# Mutating a minibinder against a mycobacterial response regulator

The target is a response regulator from Mycobacteriaceae with a putative antiterminator output domain. The sequence used here may represent just one domain of the protein.

Target sequence: MSQPGIVALISRSDIDMAKGAPMALHGCDPDEAFGRLVSESQRRNMKVRDVVREMLDRLQQRSKCTGT

The site combined helices and loops. It included the target's N-terminal stretch from Ile6 to Ser11, a hydrophobic patch formed by Ile15, Phe34, Val38 and Val48, and charged residues such as Arg12, Lys19, Asp31, Lys47 and Arg49. The binder, 94 residues long, met this surface mainly with its strands and loops.

Starting binder: SEREARRAYQLVLDATDLPPEARKKWERAVEKAFETGKPQVFSFRTPKGVKLYVEISPGEIGGYDSLGKNPVEARLSDPKAAVEAMRAFFKRYQ

Predicted structure:
């Protein structure tokens, strides 16, 4: 089951979806969008994968939250 | 332990043949990761001009290209696997 050599803890698809938020907010291209995710990870002392997961979670929560 | 983790980071660095500037950034990132306990990200350009990001964090190494494509994340608990993963990542962009 587990593969000790190479582990992709987040997918390329997850990264592409997470880039959508900064692209929509800032009108930047995909290269700048990933750079913004990296900058956020450093500013917040979070791993890139956790920033990506949080962004995806926020997109889901946005459709469910009243008044936010 | 810290000594074992430092050894694993060094094994990966020695096996990946990075430019001198990137090697210096790697070593500083390792020290900062131990000092702060927080992920450290640096970037460098390959000789062909491709920008890569490297994430040094407690127990893990991550690699990303400029678009976030082909992500690699390796656990230092298995240093041989980490060497293999990071060598493959950097070789993709030689």
């Amino acid at each position: 089951m587990s593969q000790p050599g190479i582990v992709a803890l987040i997918s390329r698809s997850d990264i592409d979806m997470a880039k959508g938020a900064p692209m929509a907010l800032h009108g930047c291209d995909p290269d700048e969008a990933f750079g913004r995710l990296v900058s956020e990870s450093q500013r917040r002392n979070m791993k890139v994968r956790d920033v990506v997961r949080e962004m995806l979670d926020r997109l889901q929560q946005r459709s469910k939250c009243t008044g936010t | 332990s810290e000594r074992e983790a430092r050894r694993a980071y060094q094994l990966v660095l020695d096996a990946t043949d990075l430019p001198p500037e990137a090697r210096k950034k790697w070593e500083r990132a390792v020290e900062k990761a131990f000092e702060t306990g927080k992920p450290q990200v640096f970037s460098f350009r390959t000789p062909k001009g491709v920008k890569l990001y490297v994430e040094i964090s407690p127990g893990e190494i991550g690699g990303y290209d400029s678009l976030g494509k082909n992500p690699v994340e390796a656990r230092l608990s298995d240093p041989k696997a980490a060497v293999e993963a990071m060598r493959a990542f950097f070789k993709r962009y030689q």

All structures and binding effects described here were computed, not measured. Each design was made from the best design so far and compared with it, and its mutations were carried forward only if it replaced that design. Mutated positions always belong to the binder.

## Design 1

Glu73Ile/Ala81Ser left predicted binding essentially unchanged, so the starting design stayed. On the fourth strand, Ile73 still packed against target Arg49 but gave up the glutamate's salt bridge to it and the contact with target Leu9. Ser81, like the alanine, lay against target Gly5. Binder Glu55 and Ser57 lost their polar bonds to target Lys47, while binder Arg75 reached target Val7. The contacts do not explain why these losses cost so little.

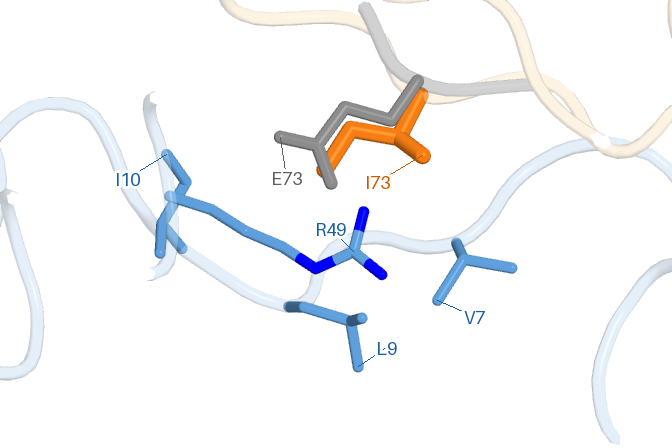
Glu73Ile beside target Val7, Leu9, Ile10 and Arg49, with the old side chain gray, the new one orange and target residues blue. The close-ups each come from a single predicted structure, whose polar contacts are dashed; the text goes by what most predictions agree on, which may be fewer bonds.

## Design 2

Leu67Gly/Leu76Ile was predicted to bind more tightly and became the best design so far. Loop residue 67 stopped packing on target Pro30 and Asp31 but kept its backbone hydrogen bond to target Lys19. Position 76 made no lasting target contact before or after. Glycine may have let the loop turn more comfortably, though the effects of the two mutations could not be separated.

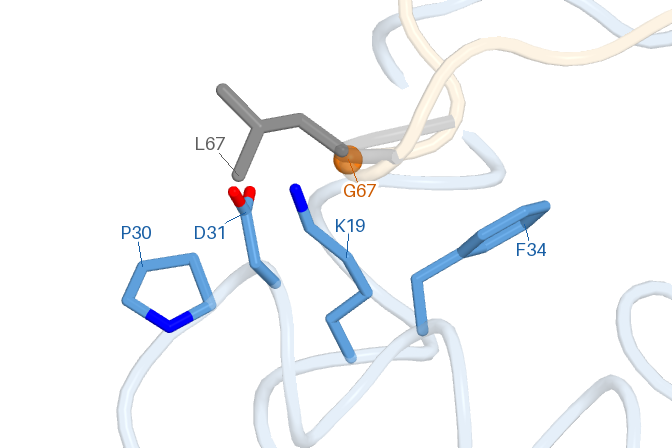
Leu67Gly with target Lys19, Pro30, Asp31 and Phe34.

## Design 3

Glu60Gln/Glu73Phe was computed to be strongly unfavorable. Glu60, on the third strand, had formed salt bridges with target Lys47 and Arg49, which the neutral glutamine only grazed. Phe73 lost steady contact with the target, and binder Glu55 also let go of Lys47. Removing so much negative charge opposite a basic patch was the likely cause.

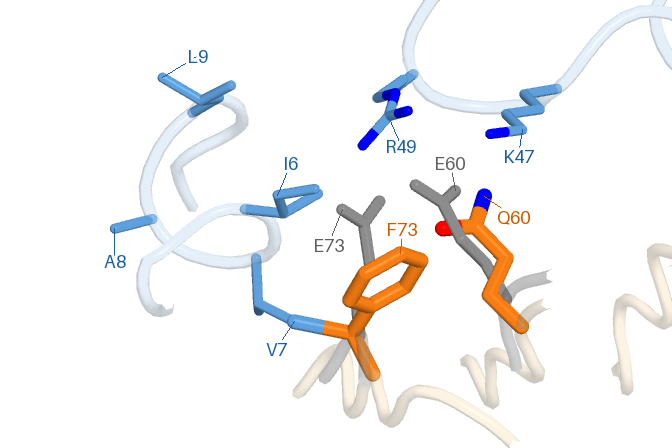
Glu60Gln/Glu73Phe with target Ile6 through Leu9, Lys47 and Arg49.

## Design 4

With Glu55Val/Glu60Gln, the binder was far less likely to bind, by the model, and could not be placed reliably. Glu55, on the second strand, had paired with target Lys47 and hydrogen-bonded to the backbone of target Val48. A valine side chain can do neither, and Gln60 again removed a neighboring charge.

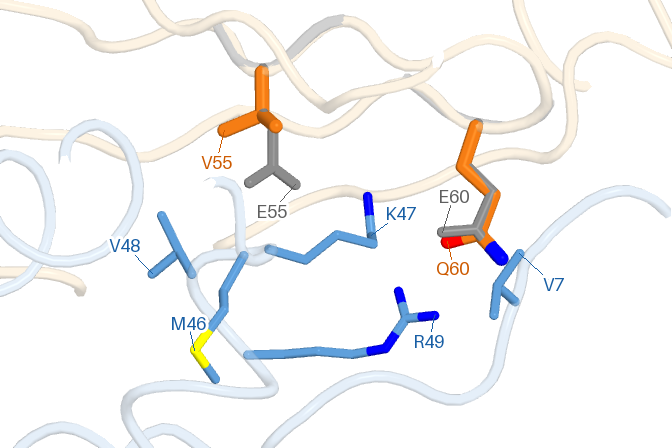
Glu55Val/Glu60Gln laid onto the earlier design's pose, with target Val7 and Met46 through Arg49.

## Design 5

Lys38Arg/Ser66His made no appreciable difference to predicted binding and was not kept. Both loop positions retained their partners. Arg38 packed on target Asn45 as the lysine had, and His66 preserved the hydrogen bond to target Asp31 while adding some packing against it.

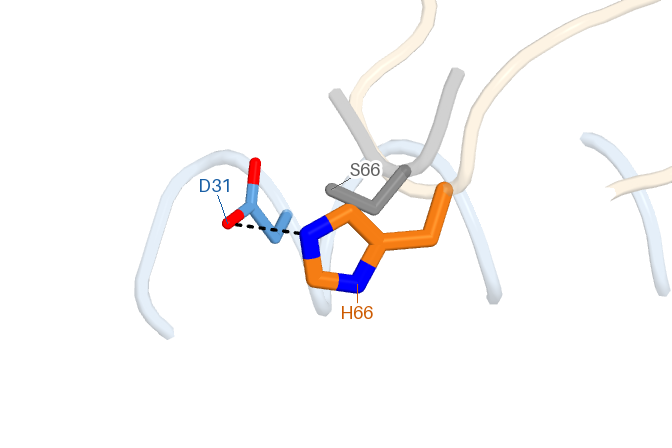
Ser66His next to target Asp31.

## Design 6

Gln40Asp/Asp65Glu was expected to reduce affinity. These strand residues had only brushed target Gln42 and Phe34, respectively, and Asp40 no longer held even that contact. Their neighbors suffered, however: binder Val41 stopped packing on Gln42, and binder Ser66 lost its hydrogen bond to target Asp31. The effect was therefore probably indirect.

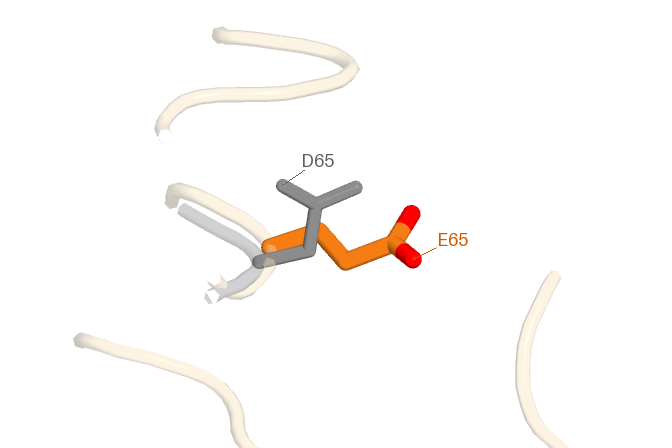
Asp65Glu, with no target residue near enough to be drawn.

## Design 7

Gly67Leu/Ala81Val was predicted to bind more weakly. The restored leucine packed on target Pro30 and Asp31 again, and Val81, in the third helix, reached target Ile6 as well as Gly5. The added packing brought no net benefit. Together with design 2, this pointed toward glycine at 67, although the valine may have contributed.

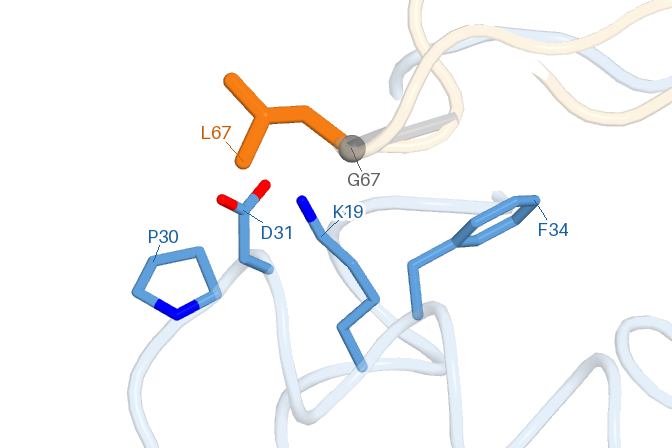
Gly67Leu with target Lys19, Pro30, Asp31 and Phe34.

## Design 8

Lys38Thr/Ser66Ile improved predicted binding, and both mutations were carried forward. Thr38 still packed on target Asn45, while Ile66 traded the serine's hydrogen bond to target Asp31 for packing. Binder Ser57 regained its hydrogen bond to target Lys47. Removing a positive charge near that basic part of the target may have helped.

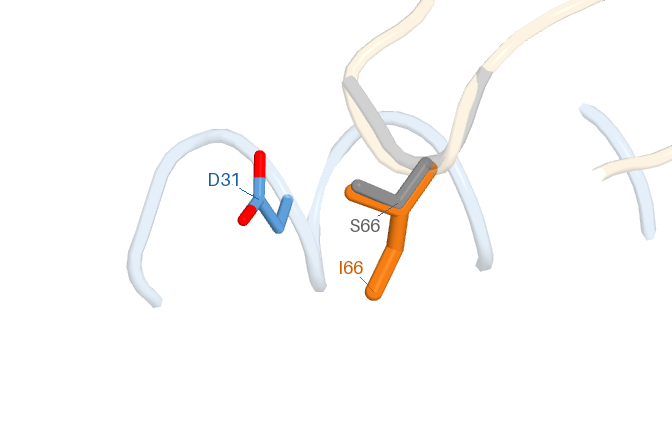
Ser66Ile against target Asp31.

## Design 9

For Gly68Gln/Arg75His, predicted binding was sharply reduced. Where the loop glycine had hardly touched the target, Gln68 packed on Ile15 and Phe34 and hydrogen-bonded to Lys19. But binder Gly67 lost its own bond to Lys19, and binder Lys69 lost a salt bridge to target Asp31, suggesting that the new side chain displaced the loop. His75 also gave up the arginine's contact with target Val7.

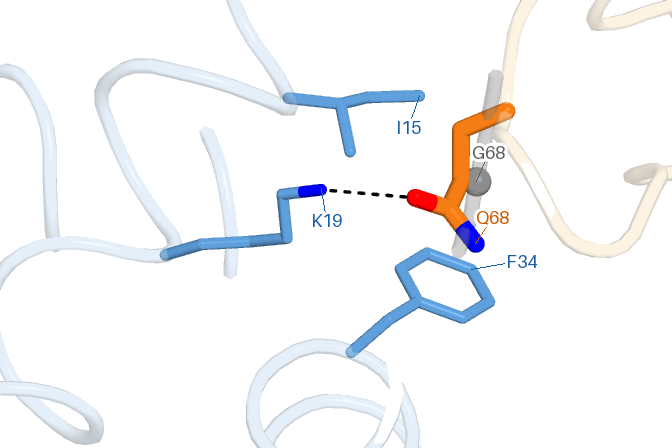
Gly68Gln with target Ile15, Lys19 and Phe34.

## Design 10

Tyr64His/Lys69Arg was computed to be unfavorable. From the third strand, Tyr64 had covered target Ile15, Phe34 and Val48, and the smaller, more polar histidine no longer reached Ile15. Binder Pro39 also lost its backbone hydrogen bond to target Gln42. Since Arg69 kept the lysine's contacts with target Arg12 and Asp31, poorer coverage of the hydrophobic patch seemed the likelier explanation.

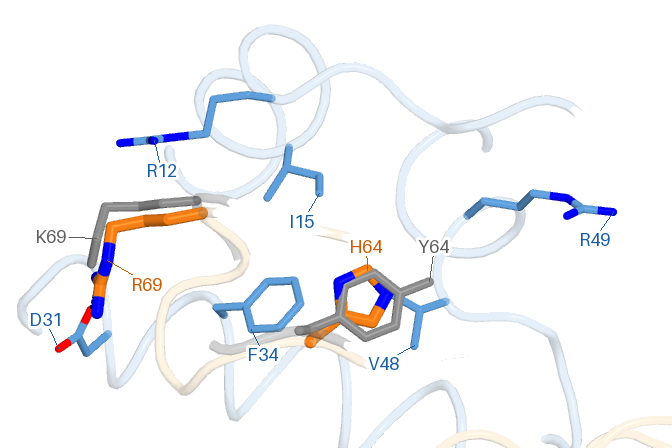
Tyr64His/Lys69Arg with target Arg12, Ile15, Asp31, Phe34, Val48 and Arg49.

## Design 11

Val41Tyr/Lys69Ala was less likely to bind, by the model. On the first strand, Val41 had packed on target Val38 and Gln42. Tyrosine left Val38, reaching target Ser41 and the backbone of Met46 and Val48, and the backbone hydrogen bonds from binder residues 39 and 41 to Gln42 disappeared. The large ring may have pushed the strand out of position. Ala69 meanwhile lost the salt bridge to target Asp31.

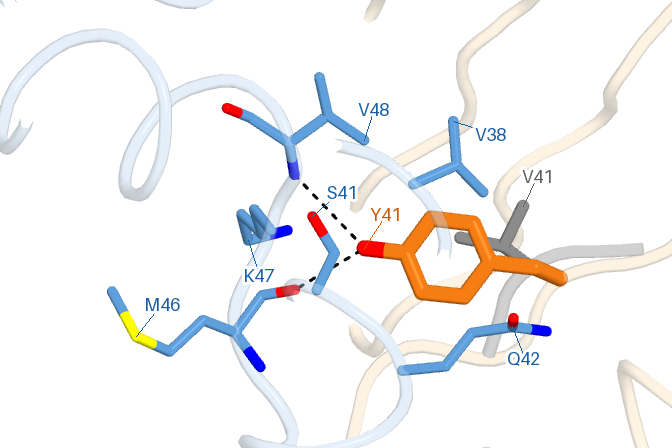
Val41Tyr with target Val38, Ser41, Gln42 and Met46 through Val48.

## Design 12

Glu60Asp/Gly68Met was expected to reduce affinity greatly. No dependable binding position emerged, so the new contacts were unknown. Aspartate kept the charge but may have been too short to span target Lys47 and Arg49, while methionine may have crowded the loop near target Ile15 and Phe34. Either could have been enough.

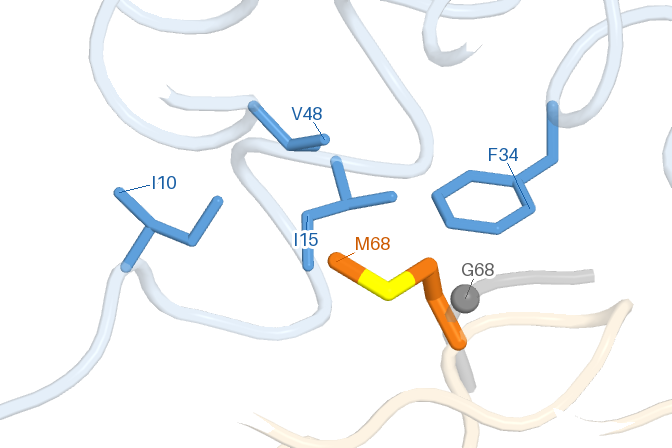
Gly68Met with target Ile10, Ile15, Phe34 and Val48.

## Design 13

Gln40Asn/Glu55Trp was predicted to bind much more weakly, and the model could not settle on a complex. Gln40 had been peripheral, so suspicion fell on Trp55, a bulky, uncharged ring replacing the carboxylate that had engaged target Lys47 and the Val48 backbone.

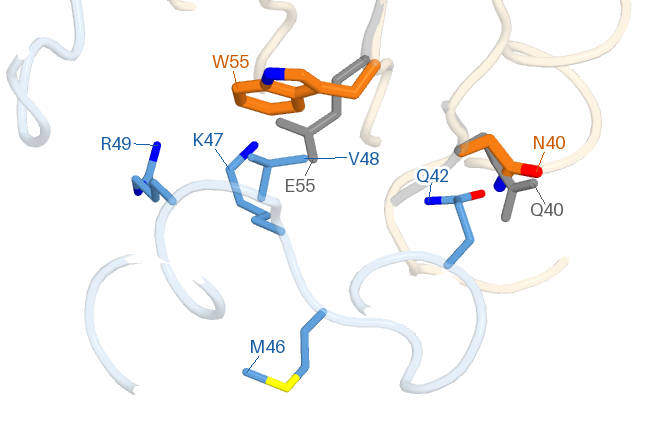
Gln40Asn/Glu55Trp laid onto the earlier design's pose, with target Gln42 and Met46 through Arg49.

## Design 14

Pro39His/Glu73Arg lowered predicted binding steeply, leaving the binder's placement uncertain. Pro39 had nestled against target Asn45, Met46 and Lys47, a fit that histidine may not have reproduced. Arg73 put a positive charge where glutamate had paired with target Arg49, and repulsion there could have cost more than the neutral isoleucine of design 1.

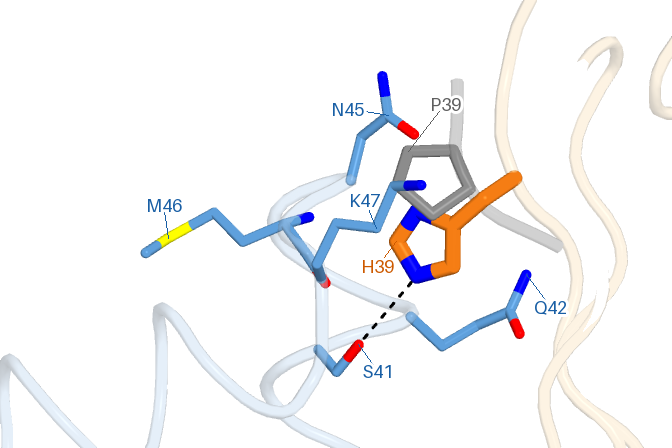
Pro39His with target Ser41, Gln42 and Asn45 through Lys47.

## Design 15

Glu55Trp/Ile66Asn was computed to be highly unfavorable and gave no trustworthy complex. Position 66, facing target Asp31, had already accommodated polar residues. The loss of Glu55 and its bonds to target Lys47 and Val48, shared with designs 4 and 13, was thus the more plausible cause.

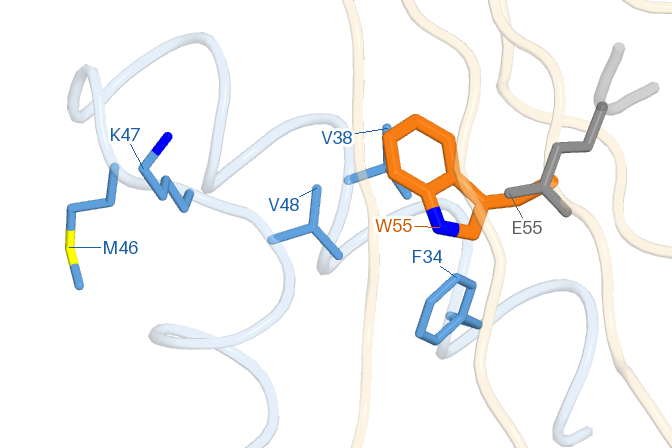
Glu55Trp with target Phe34, Val38 and Met46 through Val48.

## Design 16

Glu4Ala/Lys69Thr was expected to enhance affinity and became the best design so far. Position 4, in the first helix, stayed clear of the target. Thr69 kept packing on target Arg12 but lost the salt bridge to target Asp31. Removing a positive charge beside Arg12 may have outweighed that loss. Alanine had removed it too in design 11, where Tyr41 could have masked any gain.

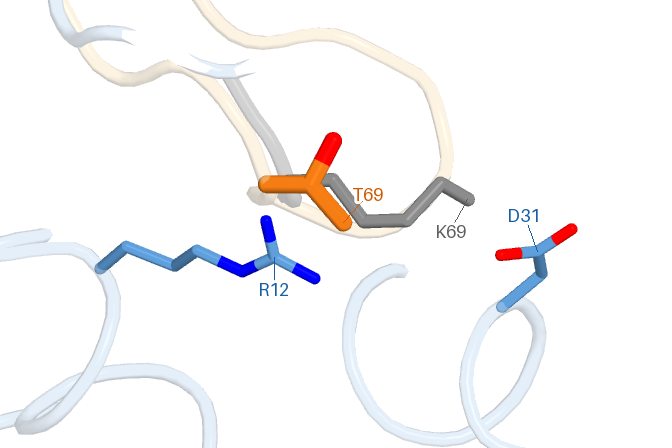
Lys69Thr with target Arg12 and Asp31.

## Design 17

With Ile66Ser/Ala85Val, predicted binding stayed about level, and neither mutation was retained. Ser66 recovered its hydrogen bond to target Asp31, binder Ser57 lost its bond to target Lys47, and helix position 85 had no steady target contact as either residue. The tolerance at 66 hinted that design 8 owed more to Thr38.

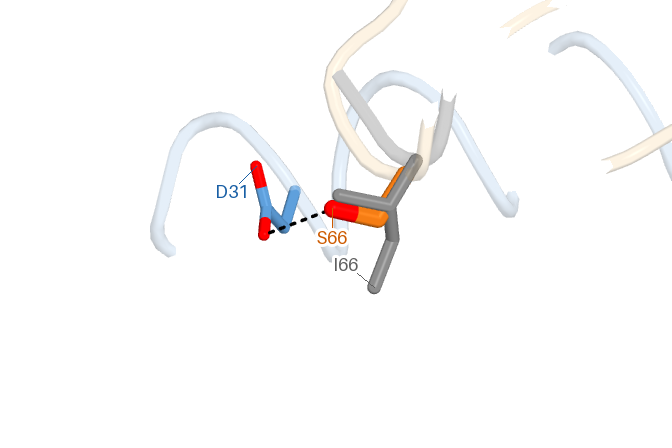
Ile66Ser next to target Asp31.

## Design 18

Val50Asn/Lys91Ala was more likely to bind, by the model, and was kept. Neither position 50 in the second strand nor position 91 in the third helix made lasting contact with the target, before or after. The contacts therefore did not explain the gain.

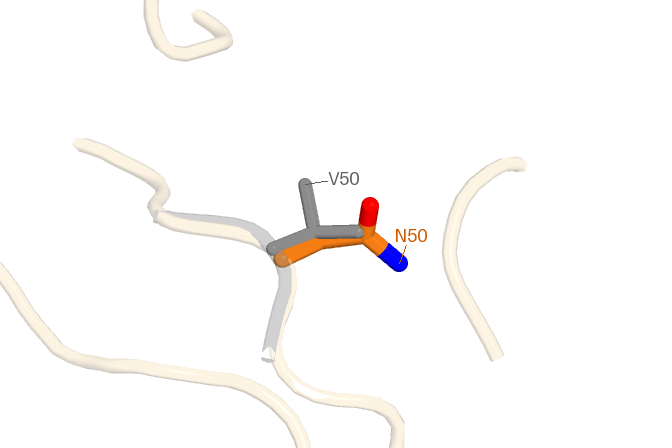
Val50Asn, with no target residue near enough to be drawn.

## The final design and what the target wants

Design 18 was the best overall, with a confidently modelled interface and far better predicted binding than the start. It carried Glu4Ala/Lys38Thr/Val50Asn/Ser66Ile/Leu67Gly/Lys69Thr/Leu76Ile/Lys91Ala.

Final binder: SERAARRAYQLVLDATDLPPEARKKWERAVEKAFETGTPQVFSFRTPKGNKLYVEISPGEIGGYDIGGTNPVEARISDPKAAVEAMRAFFARYQ

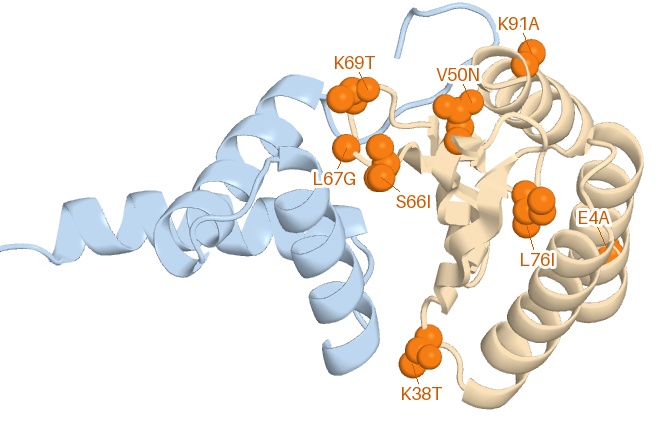
The final complex, with the target pale blue, the binder pale orange and the side chains that differ from the start as orange spheres.

Because mutations came in pairs, individual preferences remained inferences. The predictions favored glutamates at binder positions 55 and 60, facing the target's basic Lys47 and Arg49 patch; every design that replaced either fared far worse. Binder Glu73 also paired with Arg49, though isoleucine was tolerated there.

On the hydrophobic surface, they favored aromatic Tyr64 over target Ile15, Phe34 and Val48, compact Val41 against target Val38 and Gln42, and Pro39 against the target's Asn45 to Lys47 loop. Binder Tyr53 packed on target Phe34 and Val38 but was never varied.

In the binder's loops, the predictions favored glycines at 67 and 68 and small, neutral threonines at 38 and 69, while position 66 accepted serine, histidine or isoleucine. They argued against bulk at 41, 55 and 68, and against removing or reversing negative charge across the basic patch.